Researcher: The target is the DUF2844 domain-containing protein from Burkholderia pyrrocinia.

Target sequence: MRISYLCRAAIIAVLAHASASHAHLGGNVSSVNTDQSVLRATRMTESAQRYTIHQMTLPRGTLVREYVSPAGVVFGVSWHGPVMPNLKQILGSYSTEAGNGAKAFREKYPGLGPVLVANSNLSMVTAGHMGGYVGHAFLRQSMPAGVTGRDIK

Starting minibinder: MKKLTAAERKALLKTDEKILKYALKMLKEYAKKSKEEDSARLMFLKATAQWVKDQTKELAKDGDATSPEFKQVEKLIKQLEEFIKEFEKKQ

Modeller: All structures and effects on binding here come from a computer model rather than from measurement.

Researcher: What does Lys18Trp + Ile19Leu + Gln91Tyr do to the binder?

Modeller: It is predicted to be damaging. Lys18 and Ile19 originally lie against target Tyr109, and Gln91 hydrogen-bonds to target Arg150. The variant has no reliable docking, so the cause is unclear.

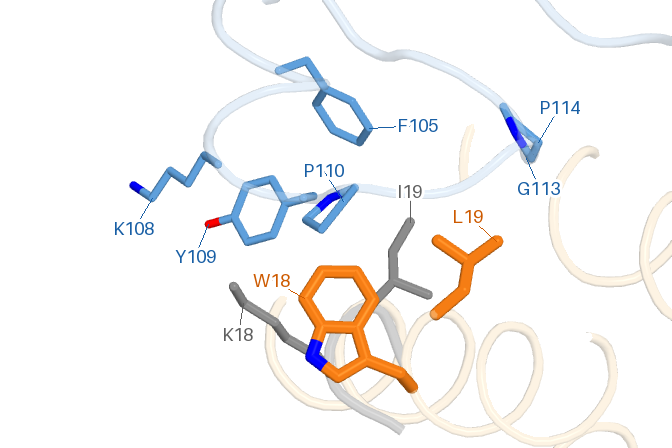
Lys18Trp and Ile19Leu near target Phe105 and Tyr109, with old side chains gray, new ones orange and target residues blue. Throughout, dashed lines are the polar contacts of just the one model drawn; some don't hold up in repeat predictions, and the text doesn't count them.

Researcher: And Met43Ile + Trp51Tyr + Gln91Met?

Modeller: The predicted effect is neutral. Although the binder shifts, Ile43 keeps target Val125 and His136, and Tyr51 covers the same Leu112–Pro114 loop as tryptophan. Met91 touches target Arg150 without the hydrogen bond. We keep the starting design.

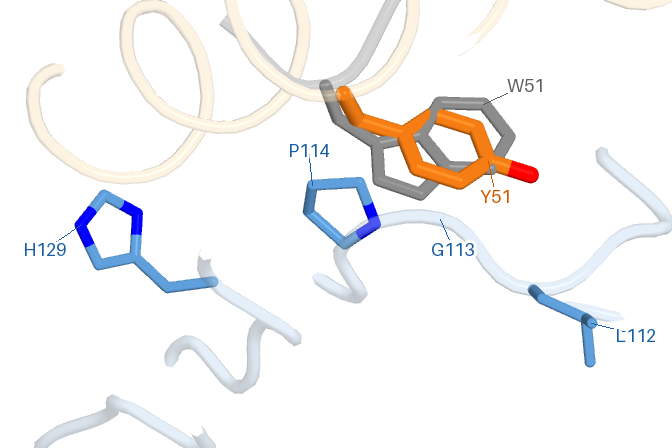
Trp51Tyr beside target Leu112, Gly113 and Pro114.

Researcher: How about Glu29Lys + Ala47His?

Modeller: Computed binding goes up, making this the current lead. On the second helix, Ala47 reaches only target Pro114; histidine adds Ala127 and Val134 and hydrogen-bonds to His129 and His136. Filling that space probably explains the gain, since position 29 has no stable contact either way.

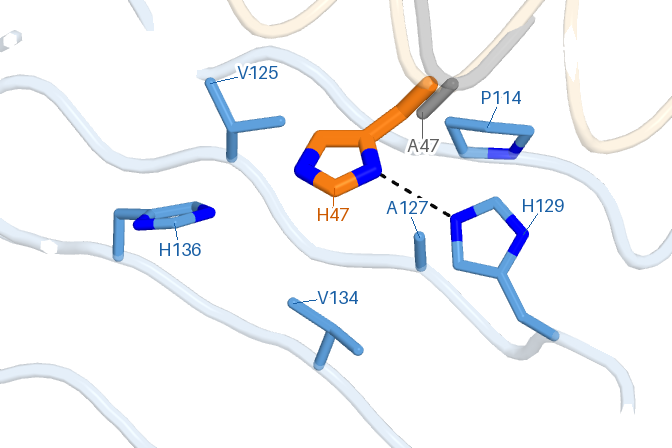
Ala47His among target Pro114, His129 and His136.

Researcher: What follows from Tyr22Met + Ala40Ile + Trp51Tyr?

Modeller: This is predicted to be beneficial, and all three carry forward. Ala40 touches only target Phe138, whereas isoleucine also reaches Leu116, Ser123, Met124 and Val125. A branched hydrophobe plausibly suits these largely nonpolar strands, though its effect is not isolated. Met22 keeps target Tyr109 but loses Phe105, and Tyr51 gives up a hydrogen bond to target Gly128 while meeting His129.

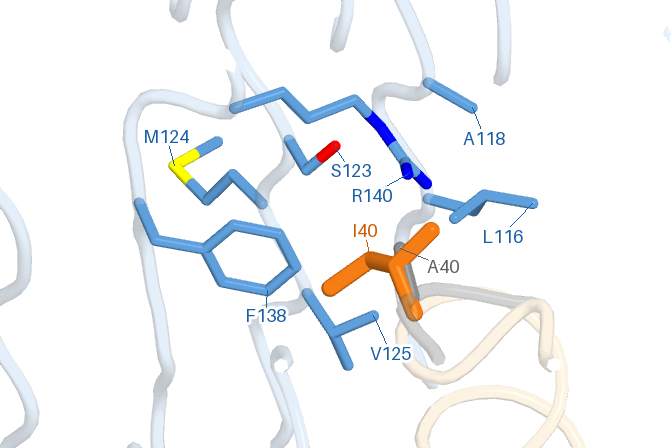
Ala40Ile facing target Leu116, Val125 and Phe138.

Researcher: What about Arg41Tyr + Met43Gln?

Modeller: Computed binding goes down, so the current lead stays. Tyr41 sits closer to target Leu116 and Ala118 than arginine does, and Gln43 keeps target His136 while adding a hydrogen bond to Gly149. These contacts don't explain the loss, though partly burying a polar amide may be costly.

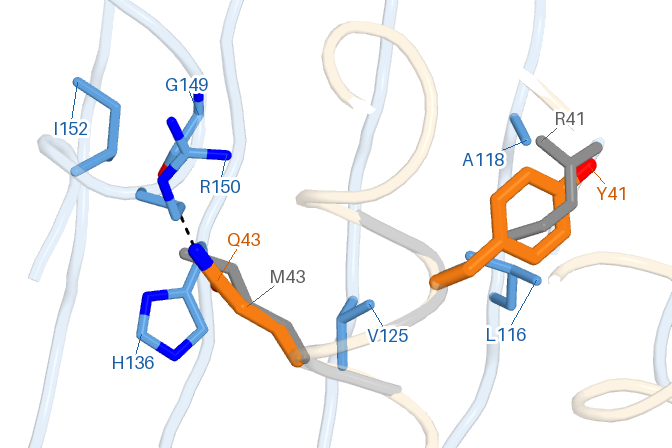
Arg41Tyr and Met43Gln near target Leu116, Ala118 and His136.

Researcher: And Ile19Val + Glu37Asp + Gln50Tyr?

Modeller: That is predicted to be tolerated, but is not adopted. The shorter Asp37 loses glutamate's hydrogen bond to target Thr148 and salt bridge to Arg150, while Tyr50 gains target His129. Position 19 only grazes the target either way. The changes may cancel, or each may matter little.

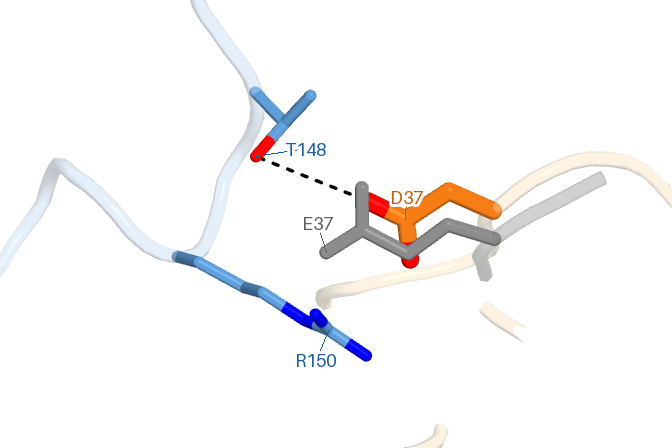
Glu37Asp beside target Thr148 and Arg150.

Researcher: How does Ile19Glu + Tyr51Arg fare?

Modeller: Computed binding hardly moves, and the current lead stands. Glu19 remains peripheral. Arg51 merely brushes the target's Leu112–Pro114 loop, where tyrosine rests, suggesting that an aromatic ring is optional here.

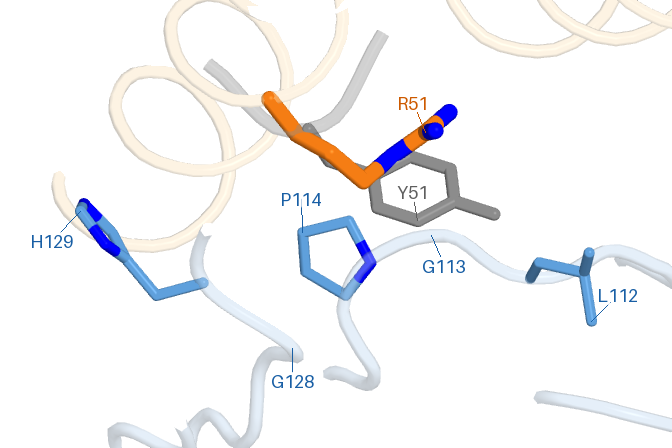
Tyr51Arg near target Leu112, Pro114 and His129.

Researcher: What about Lys18Tyr + Tyr30Phe + Val52Phe?

Modeller: The set is predicted to be advantageous and becomes the current lead. Lys18 has by now lost its contacts; tyrosine reaches target Tyr109 and hydrogen-bonds to the backbone of Lys108, perhaps securing the first helix. Positions 30 and 52 have no lasting target contact before or after, but could act through the binder's own packing.

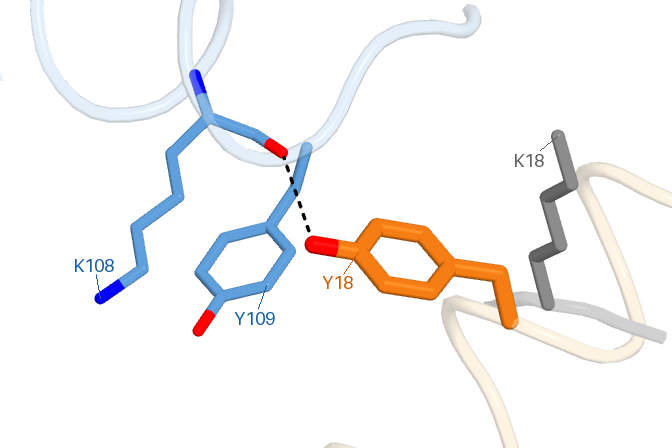
Lys18Tyr beside target Lys108 and Tyr109.

Researcher: And Ile19Asn + Ser39Asp + Met43Ile + Ile77Leu?

Modeller: Computed binding goes up, and all four enter the current lead. Asp39 keeps serine's hydrogen bond to target Gly149, touches Phe138 and forms a salt bridge with Arg140, a plausible source of the gain. Asn19 leaves target Tyr109 to hydrogen-bond with the Gly111 backbone, and Ile43 exchanges target Arg150 for Val125. Leu77 makes no contact, and Tyr18 loses its own.

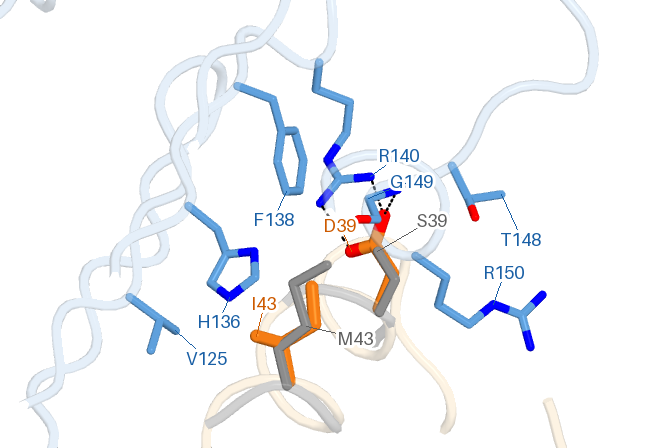
Ser39Asp and Met43Ile near target Val125, His136 and Arg140.

Researcher: What happens with Glu37Lys + Asp39Val + Phe44His + Phe52Leu?

Modeller: It is predicted to be strongly deleterious, with no dependable binding arrangement, and is dropped. Valine cannot pair with target Arg140, Lys37 brings positive charge near that region, and histidine is more polar than Phe44, which lies on target Phe105, Pro114, Val115 and Leu116. Any of these could contribute; Phe52 has little contact to lose.

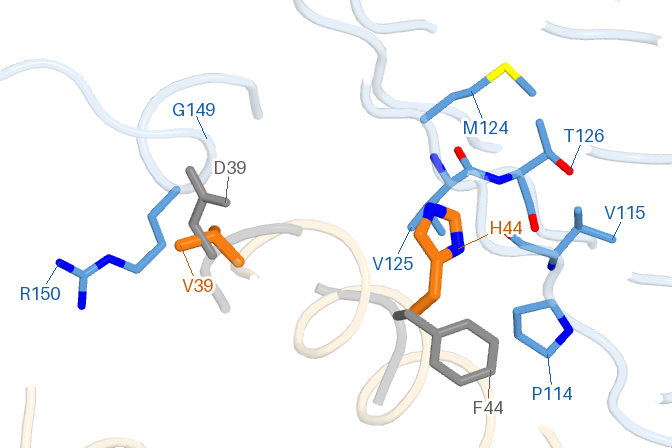
Phe44His and Asp39Val laid onto the earlier design's pose, near target Pro114, Val125 and Gly149.

Researcher: And Met26Gln + Phe44Lys?

Modeller: Computed binding goes down sharply, again without a credible complex, so neither is kept. Met26 normally covers target Phe105 and Tyr109, adjoining the Phe44 site. An amide and a charge probably suit this greasy surface poorly.

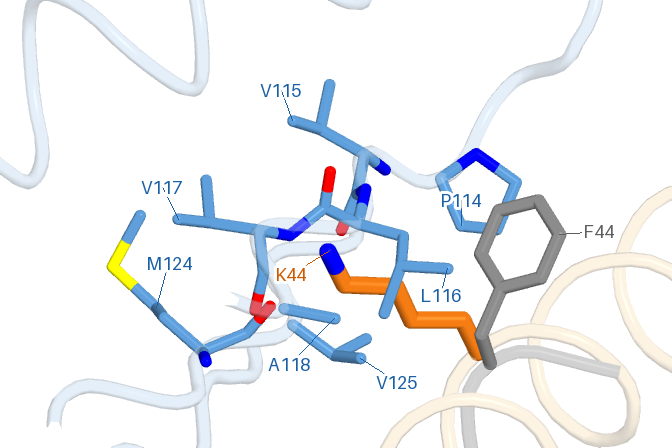
Phe44Lys laid onto the earlier design's pose, near target Pro114, Val115 and Leu116.

Researcher: How about Asp39Asn + Ile40Ala + His47Thr + Gln91Asn?

Modeller: This is predicted to be severely damaging, leaving the docking uncertain and the current lead unchanged. It removes the charge facing target Arg140 and shrinks two well-packed side chains, at 40 and 47. Those losses may compound, whereas Gln91 only skims target Arg150 to begin with.

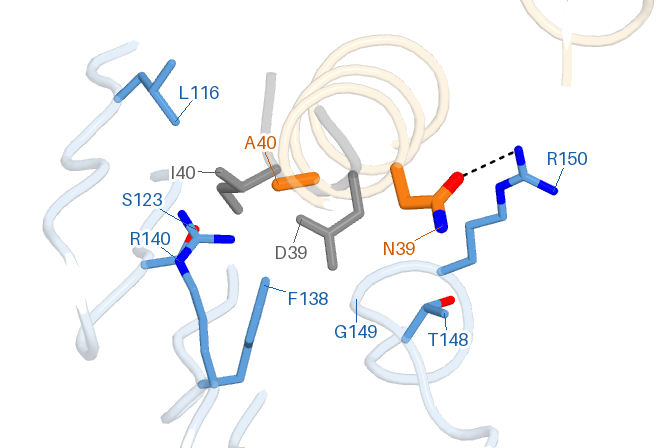
Ile40Ala and Asp39Asn near target Leu116, Phe138 and Arg140.

Researcher: What does Met22Lys + Met26Leu + His47Leu do?

Modeller: It is predicted to be neutral, and we retain the current lead. Leu26 preserves contact with target Phe105 and Tyr109. Lys22 keeps target Tyr109 and adds Leu112 and a hydrogen bond to the Pro110 backbone. Leu47 still meets target Pro114 and Val134 but loses both hydrogen bonds, so bulk may suffice there, unless Lys22 compensates.

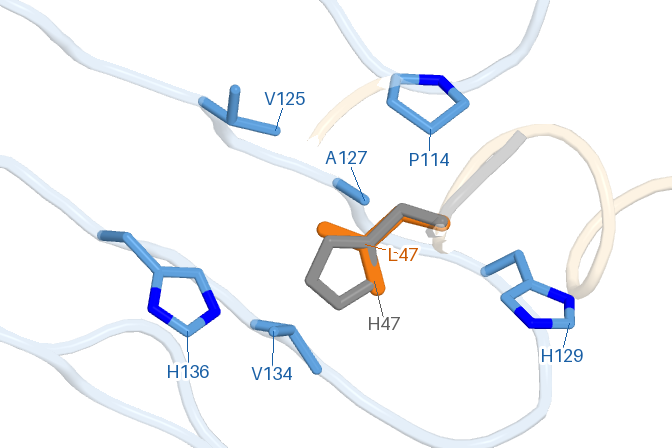
His47Leu among target Pro114, His129, Val134 and His136.

Researcher: And Asn19Leu + Met22Trp + Phe30Tyr?

Modeller: Computed binding goes down steeply, so these are discarded. Leu19 loses the hydrogen bond to target Gly111. Trp22 adds contact with target Phe105 and a hydrogen bond to Tyr109, but binder Met26 loses both rings, perhaps crowded out. Position 30 has little contact either way.

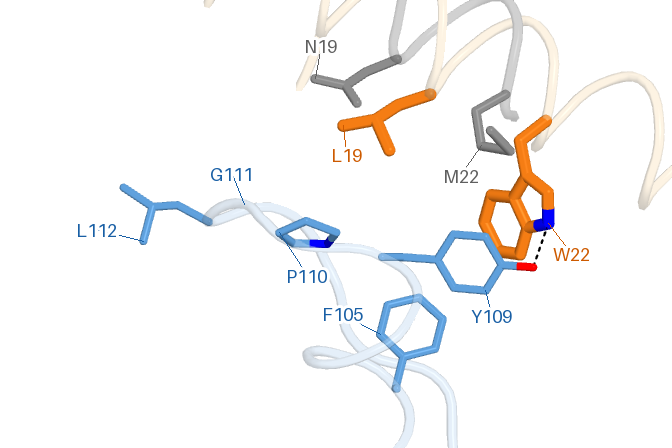
Met22Trp and Asn19Leu near target Phe105, Tyr109 and Gly111.

Researcher: What about Glu37Gly + Ile40Ala + Lys90Ser?

Modeller: The prediction is strongly deleterious, with no trustworthy placement, and nothing carries forward. Alanine cannot span the target strands as Ile40 does, and glycine removes the side chain touching target Ala118 and may loosen the helix. Lys90 lies outside the interface. The starting design docks with Ala40, so alanine alone need not prevent docking.

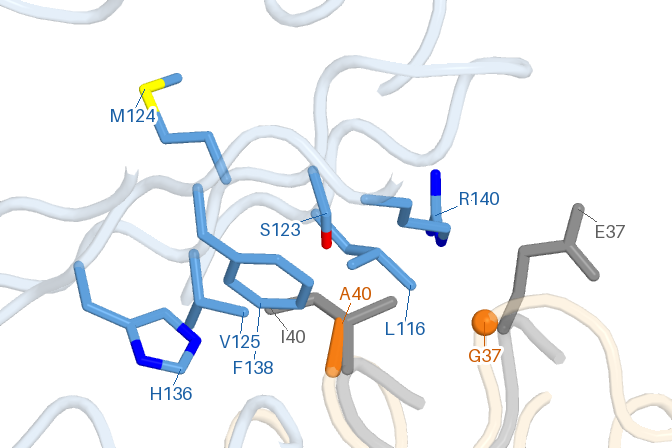
Ile40Ala and Glu37Gly near target Leu116, Val125 and Phe138.

Researcher: And Gln50Tyr + Asp54Ile?

Modeller: The pair is predicted to be damaging and is not kept. Gln50 rests on target His129 and Asp54 on Met130, and both contacts fade. Binder Met26 also loses target Phe105. Tyr50 appears earlier in a tolerated set, which casts suspicion on Ile54, though the background differs.

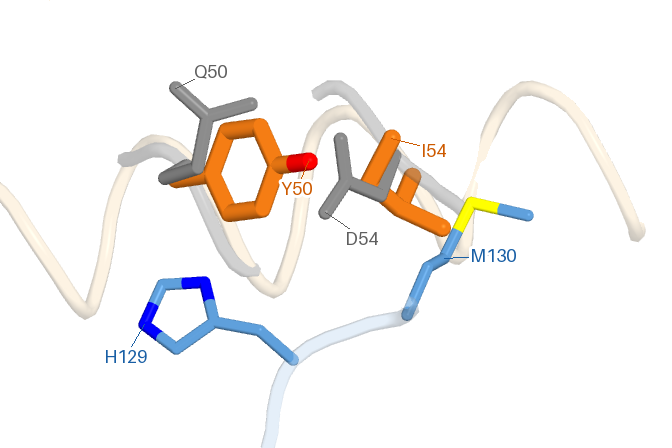
Gln50Tyr and Asp54Ile beside target His129 and Met130.

Researcher: How does Leu42Asp + Ile43Trp + Phe52Tyr + Asp54Arg fare?

Modeller: Computed binding goes down a long way, and the current lead holds. Trp43 adds target Val134 and Gly135, and Arg54 leaves target Met130 to hydrogen-bond with His129; positions 42 and 52 stay marginal. However, binder Asn19 loses target Gly111 and Met26 loses Phe105. The large ring may unseat the binder, or Asp42 may weaken its helix.

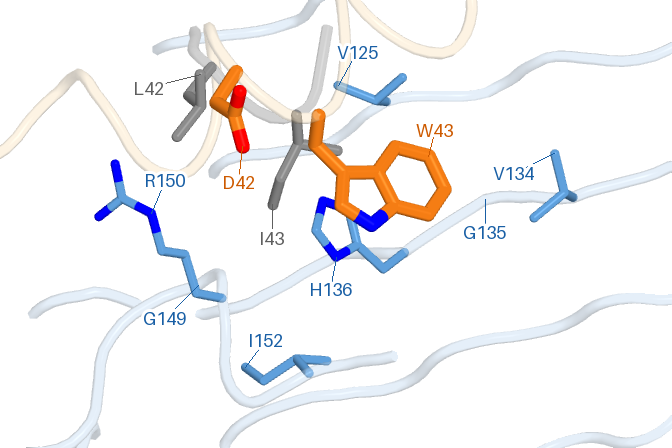
Ile43Trp and Leu42Asp near target Val125, His136 and Arg150.

Researcher: What about Ile43Ser + Gln50Val + Phe52Ile?

Modeller: That is predicted to be highly damaging, and is set aside. Ser43 hydrogen-bonds to target His136 but gives up isoleucine's packing there and on Val125. Val50 loses target His129, Ile52 loses a faint contact, and the binder shifts. One hydrogen bond seems a poor exchange for that packing.

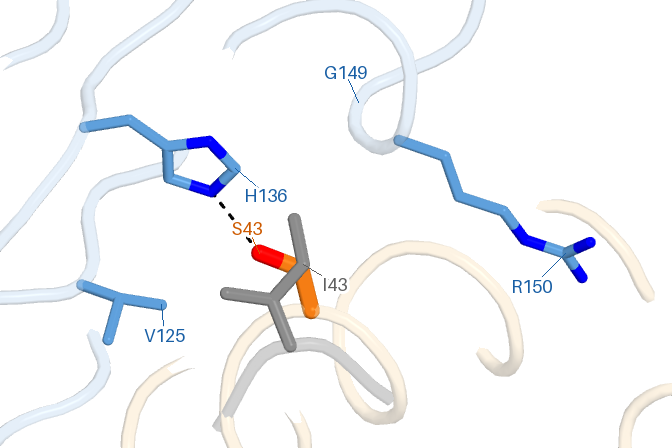
Ile43Ser beside target Val125 and His136.

Researcher: Which design comes out best?

Modeller: The one from round nine, which also carries the replacements from rounds three, four and eight. Its computed binding is far above the starting design's, and its interface is confidently modelled.

Final sequence: MKKLTAAERKALLKTDEYNLKMALKMLKKFAKKSKEEDDIRLIFLKHTAQYFKDQTKELAKDGDATSPEFKQVEKLLKQLEEFIKEFEKKQ

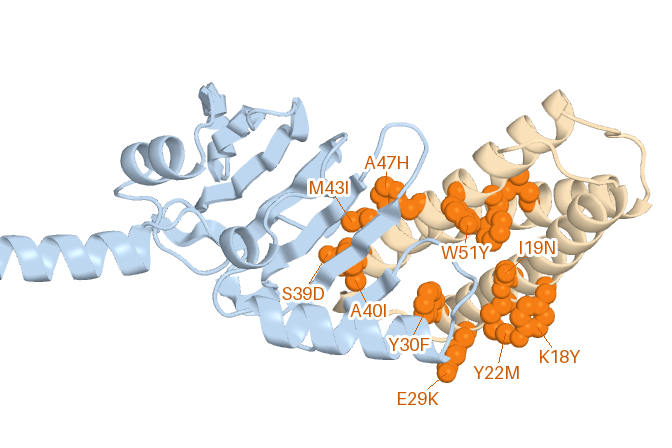
The final complex, with the target pale blue, the binder pale orange and side chains that differ from the start as orange spheres.

Researcher: What does this target want from a binder?

Modeller: The predictions favor a second helix with a hydrophobic core: Ile40 against target Leu116, Val125 and Phe138, Phe44 against Phe105 and Pro114–Leu116, and a medium hydrophobe at 43 against Val125 and His136. Position 47 suits histidine, which can hydrogen-bond to target His129 and His136, although leucine is tolerated. Asp39 complements target Arg140. On the first helix, methionine or leucine at 26 covers target Phe105 and Tyr109, with a flexible side chain at 22 and Asn19 reaching target Gly111. Position 51 is permissive, while Gln50 and Asp54 seem worth keeping.

The predictions disfavor polar residues at 26, 43 and 44, shrinking 40, removing the charge at 39, and tryptophan at 22 or 43. Each of these comes with other replacements, so the individual blame remains an inference.